The target is SKP1-like protein 10 from Brassicaceae, whose protein family is known for linking F-box proteins to SCF ubiquitin ligases. Its site is a largely helical surface in the C-terminal half, mixing hydrophobic and polar side chains. All structures here are modeled, so every binding effect is a prediction, not a measurement.

Target sequence: MSTKKIILKSSDGHSFEVEEEAACQCQTIAHMSEDDCTDNGIPLPEVTGKILEMVIEYCNKHHVDAANPCSDEDLKKWDKEFMEKYQSTIFDLIMAANYLNIKSLLDLACQTVADMIKDNTVEHTRKFFNIENDYTHEEEEAVRRENQWGFE

Starting binder, the first lead: GPSYEELVKKAIKKAKMVREIFEKELKESEDEERRERLELGIKILTEVIKEFEEKPYSSVSKKLIKAILKNV

The binder has 72 residues in three helices. Helix 1 lies near target Ile117 and His124, helix 2 meets target Phe91 and Met116, and helix 3 runs from target Ile94 to Ile117.

In terms of binding, the mutant with K13N, V60Y, L64Y and N71Y is predicted to be inferior to the current lead. Binder Val60 originally packs against target Ile94, Met95 and Asn98, and Leu64 against target Cys110 and Val113. The mutant has no reliable pose. Tyrosines may overfill these spaces, although no swap is isolated.

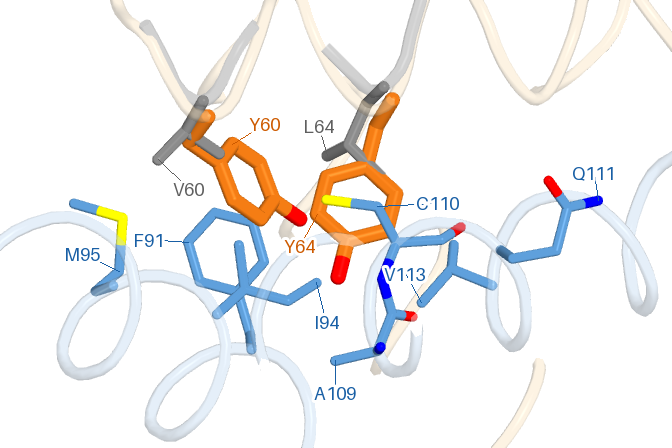
L64Y and V60Y near target Ile94, Met95, Cys110 and Val113, with old side chains gray, new ones orange and target residues blue. In every panel, a dashed line is a polar contact in that particular model; the discussion ignores those that don't recur across predictions.

With K13R, the modeled association seems to hold. Neither basic side chain touches the target consistently, so the swap is plausibly neutral, though binder Lys14 loses contact with target Ile117.

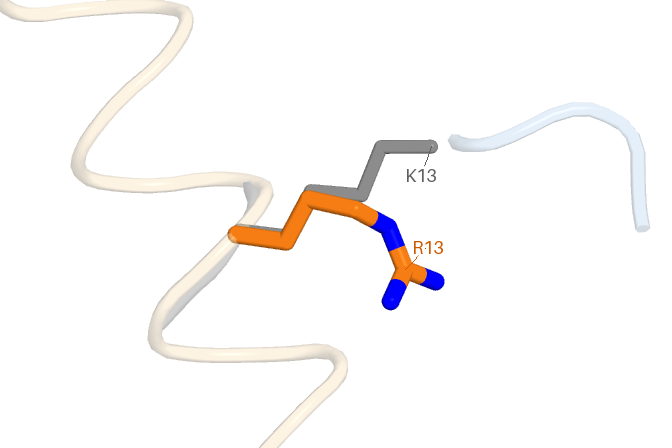
K13R, with no target residue near enough to draw.

K10L, A15L and M17E together leave the predicted hold much tighter, and this mutant becomes the current lead. Binder Leu15 rests on target Ile117, which alanine only grazed, while positions 10 and 17 make no steady contact. The pose shifts, bringing binder Val18 and Phe22 onto target Thr125, and Ile21 from target His124 to Val122. Better hydrophobic cover of Ile117 is a plausible cause, but the swaps are not separated.

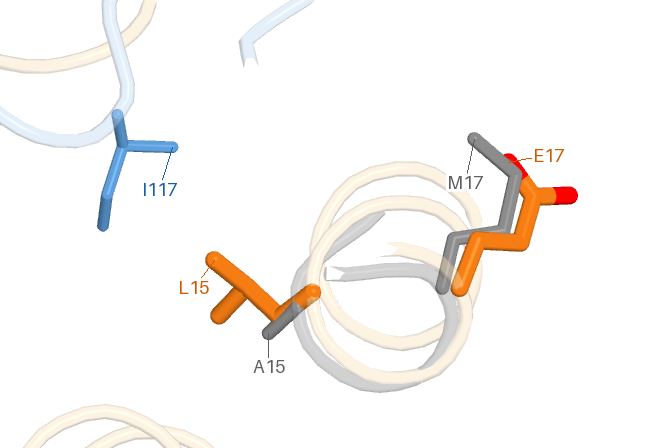
M17E and A15L, shown with target Ile117.

Carrying N71D, the binder forms a computed interaction weaker than that of the current lead. Binder Asn71 lies against target Lys118, which aspartate hardly reaches despite its opposite charge. Nearby target Asp115 may repel the acid. A new contact between binder Leu10 and target Trp149 does not compensate.

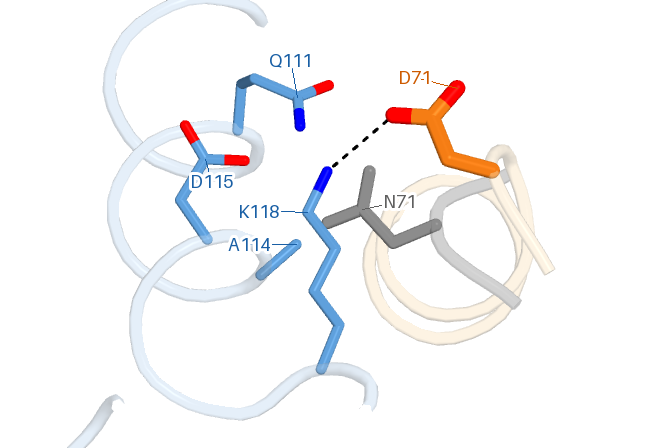
N71D beside target Gln111, Ala114, Asp115 and Lys118.

Following I21M, E47M and I68W, predicted binding is essentially unaltered, and the lead stands. Binder Met21 keeps target Val122 and adds Tyr135 and Val143, while Met47 stays on target Phe91. Binder Trp68 keeps target Ile117 but loses Ala114. Binder Lys43 and Ile44 also lose contacts with target Ser88 and Ile90, respectively, so gains and losses may cancel.

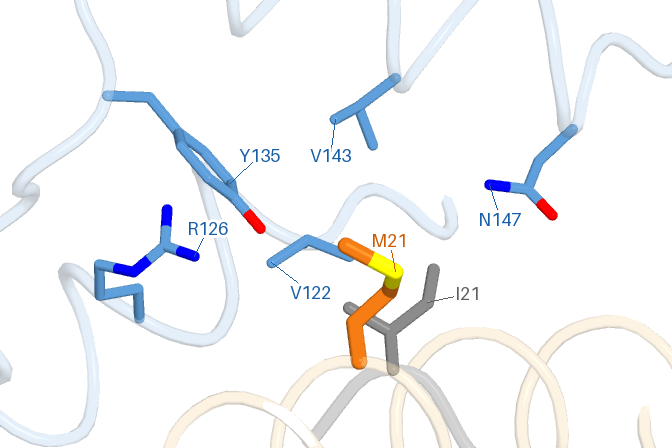
I21M among target Val122, Tyr135 and Val143.

L40E presumably makes the binder far inferior to the current lead. Binder Leu40 contacts target Gln87, Ser88 and Phe129. Glutamate gains a hydrogen bond to the Ser88 backbone but gives up Phe129, and binder Lys63 leaves target Cys110. One polar bond probably cannot repay the lost hydrophobic packing and the cost of partly burying a charge.

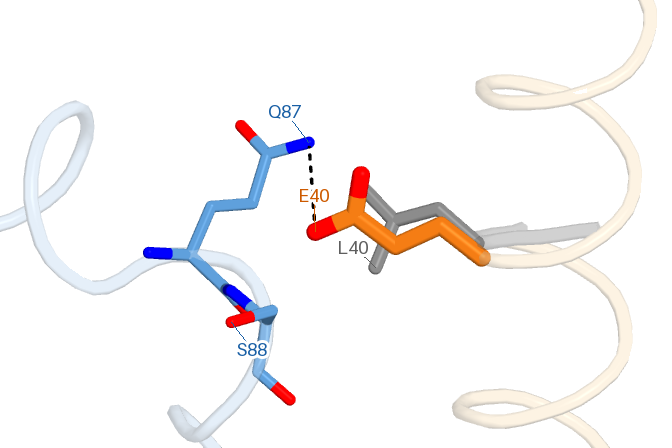
L40E next to target Gln87 and Ser88.

With R37I, the modeled association deteriorates sharply. Binder Arg37 leans on target Ile131, whereas the mutant cannot be placed with confidence. Isoleucine may lack the reach or the polar tip that suits this spot.

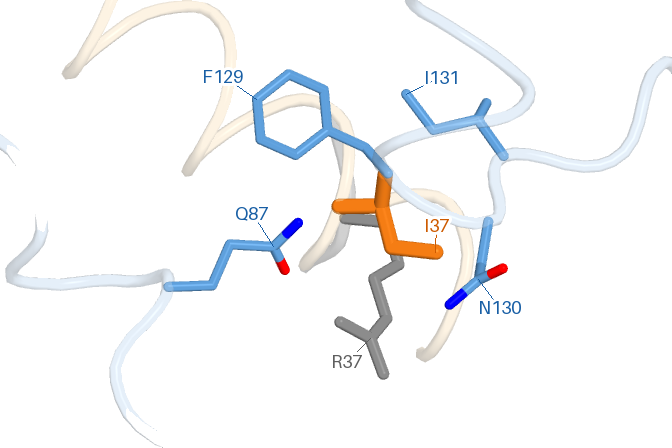
R37I near target Gln87, Phe129, Asn130 and Ile131.

L15V, R37L, S59A and N71Y leave the expected hold much looser. Binder Val15 still meets target Ile117, but Leu37 loses target Ile131, Ala59 forfeits serine's hydrogen bond to target Asn98, and Tyr71 leaves target Lys118. The pose also shifts. No single swap can be blamed, although a shorter aliphatic residue at position 37 again accompanies a decline.

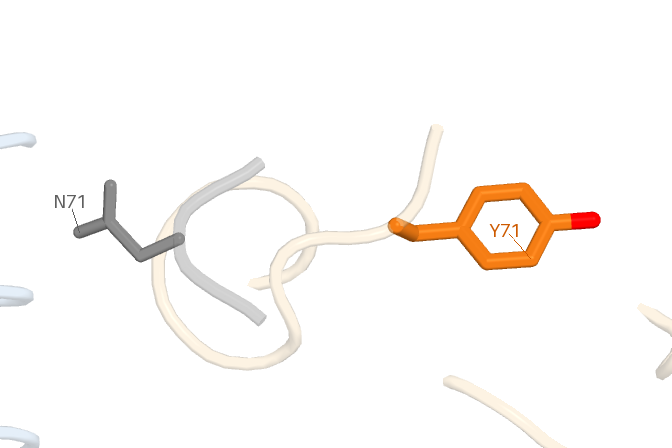
N71Y, with no target residue within drawing range.

Carrying R34Q, I44R and A67D, the binder forms a predicted interaction far weaker than that of the current lead. Binder Gln34 lacks arginine's salt bridge to target Asp134. Binder Arg44 bonds to the target Ser88 backbone but abandons the hydrophobic target residues Ile90 and Met116, while Asp67 settles against target Gln111. The lost ion pair and the charge beside a nonpolar patch could both contribute.

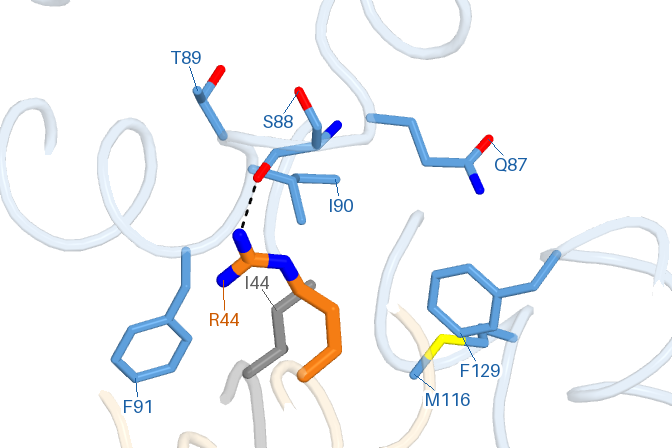
I44R amid target Ser88, Ile90, Met116 and Phe129.

Following E47V, K63P and I68M, computed binding is greatly reduced, and no dependable pose emerges. In the lead, binder Lys63 forms a salt bridge with target Asp107 and lies along Leu106 and Cys110. Proline removes that charge and probably distorts helix 3. The other swaps, facing target Phe91 and Ile117 respectively, may share responsibility.

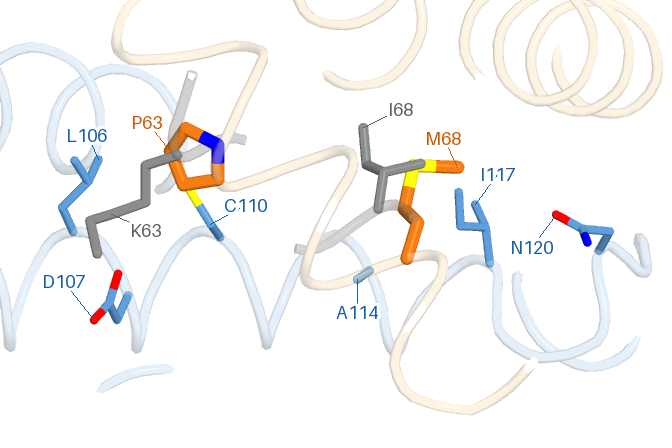
K63P and I68M opposite target Leu106, Asp107, Cys110, Ala114 and Ile117.

For target binding, R37V is predicted to make the binder far inferior to the current lead. Like isoleucine, valine yields no convincing pose. Since the leucine-containing mutant also fares poorly, arginine's length or charge seems to matter, though its contact with target Ile131 hardly explains so large an effect.

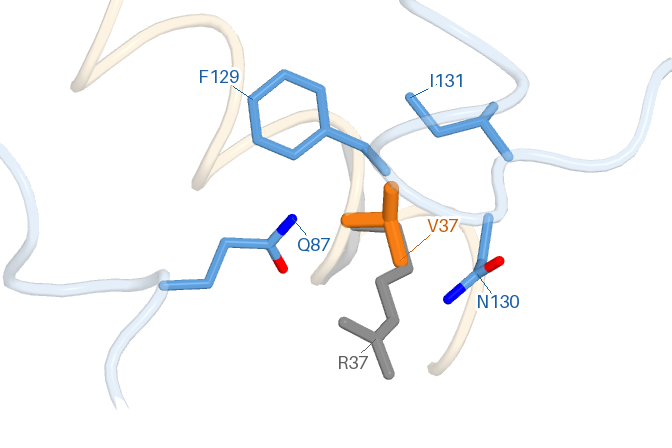
R37V near target Gln87, Phe129, Asn130 and Ile131.

With R34E, L64R and K70T, the modeled association seems to deteriorate greatly, and the pose is uncertain. Binder Glu34 reverses the charge that paired with target Asp134, and Arg64 brings a charge to the nonpolar target residues Cys110 and Val113. Either could be costly, whereas binder Lys70 only brushes target Gln111 in the lead.

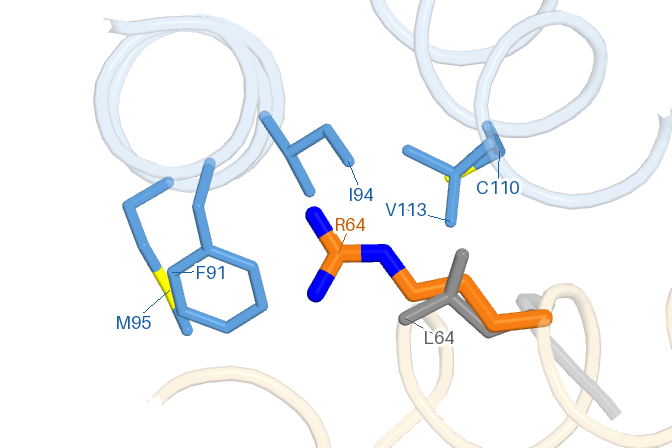
L64R facing target Phe91, Ile94, Met95, Cys110 and Val113.

E51D leaves the predicted hold much looser. Binder Glu51 lies against target Phe91, and the mutant has no trustworthy pose. Charge is conserved, so the missing methylene, or aspartate's lower helix propensity, may be responsible.

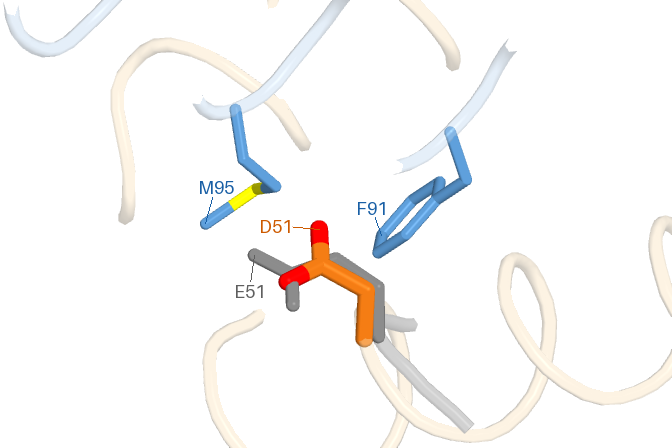
E51D beside target Phe91 and Met95.

Carrying F22W, the binder forms a modeled interaction stronger than that of the current lead, and this mutant replaces it. Binder Phe22 contacts target Thr125, Arg126 and Ile131, whereas tryptophan sits on target Asn120 in a shifted pose. Binder Leu45 gains target Ile117, but the salt bridge from binder Glu25 to target Arg126 disappears. The larger ring may favor a better overall fit, though the contacts alone do not explain the gain.

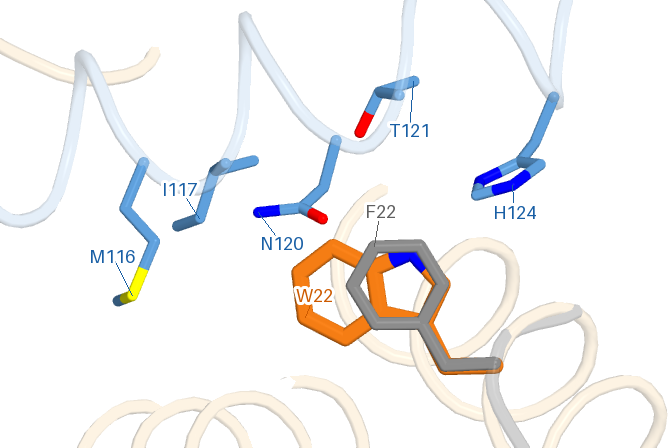
F22W near target Met116, Ile117, Asn120, Thr121 and His124.

Following L10G, L45V, S59L and V72Q, predicted binding is enhanced, and these swaps are carried forward. Binder Leu59 reaches target Leu106, where serine only skimmed Asn98, and Gln72 newly meets target Phe129. Binder Val45 retains target Ile117, and Gly10 makes no steady contact. As the pose shifts, binder Lys63 gains target Cys110 and Ala67 gains target Gln111. Fuller packing along helix 3 may explain the improvement, but credit belongs to the set.

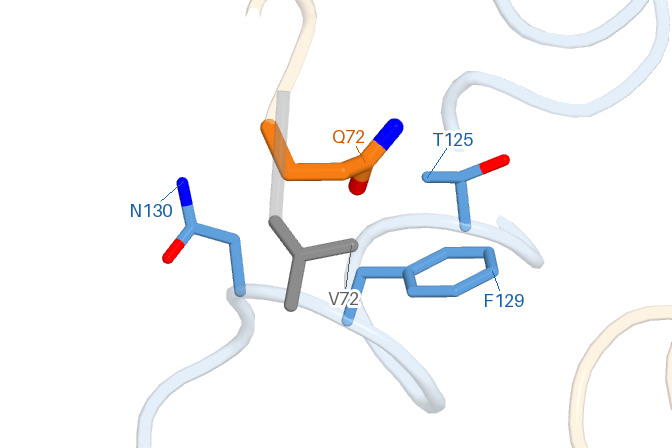
V72Q near target Thr125, Phe129 and Asn130.

In predicted binding, I21K puts the binder on par with the current lead, which is retained. Binder Ile21 contacts target His124 and Phe128, while lysine only grazes His124, and binder Glu51 loses target Phe91. The contacts do not explain why these losses are tolerated.

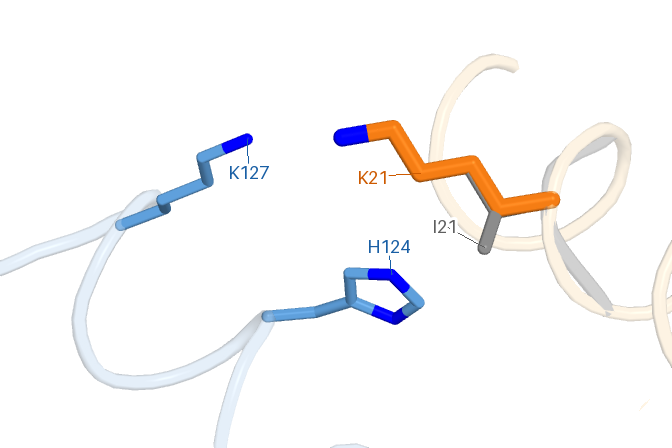
I21K beside target His124 and Lys127.

The best design differs from the start by K10G, A15L, M17E, F22W, L45V, S59L and V72Q. It is predicted to bind far better, with a confidently modeled interface.

Final sequence: GPSYEELVKGAIKKLKEVREIWEKELKESEDEERRERLELGIKIVTEVIKEFEEKPYSLVSKKLIKAILKNQ

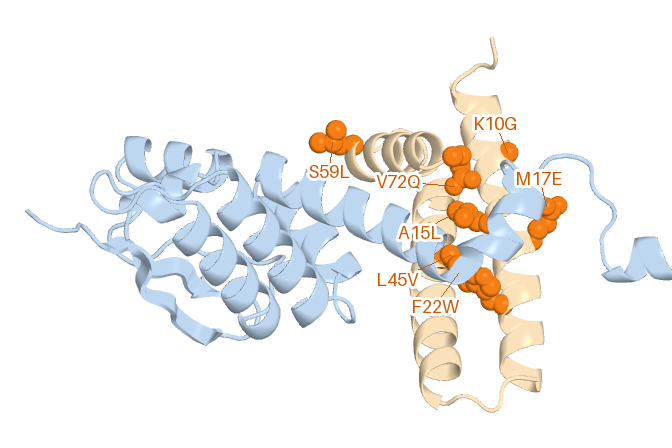
The final complex, with the target pale blue, the binder pale orange and side chains that differ from the start as orange spheres.

The predictions favor aliphatic binder side chains across the target's hydrophobic surface: Leu15, Val45 and Ile68 around target Ile117, Ile44 on target Ile90, Val113 and Met116, and Leu59, Val60 and Leu64 along the stretch from target Ile94 to Val113. Many of these preferences rest on contacts and combined swaps. Single swaps support binder tryptophan over phenylalanine at position 22, leucine over glutamate at 40, glutamate over aspartate at 51, and asparagine over aspartate at 71. In the final model, binder Asn71 hydrogen-bonds to target Gln111 and Asp115, and Lys63 pairs with target Asp107. Binder Arg37, and less certainly Arg34, appear worth keeping even though neither has a steady contact in that model, while positions 13 and 21 tolerate the swaps tried. The models disfavor shorter aliphatic residues at binder position 37 and, on the evidence of combined mutants, charges at 44 or 64, tyrosines at 60 and 64, and proline within helix 3.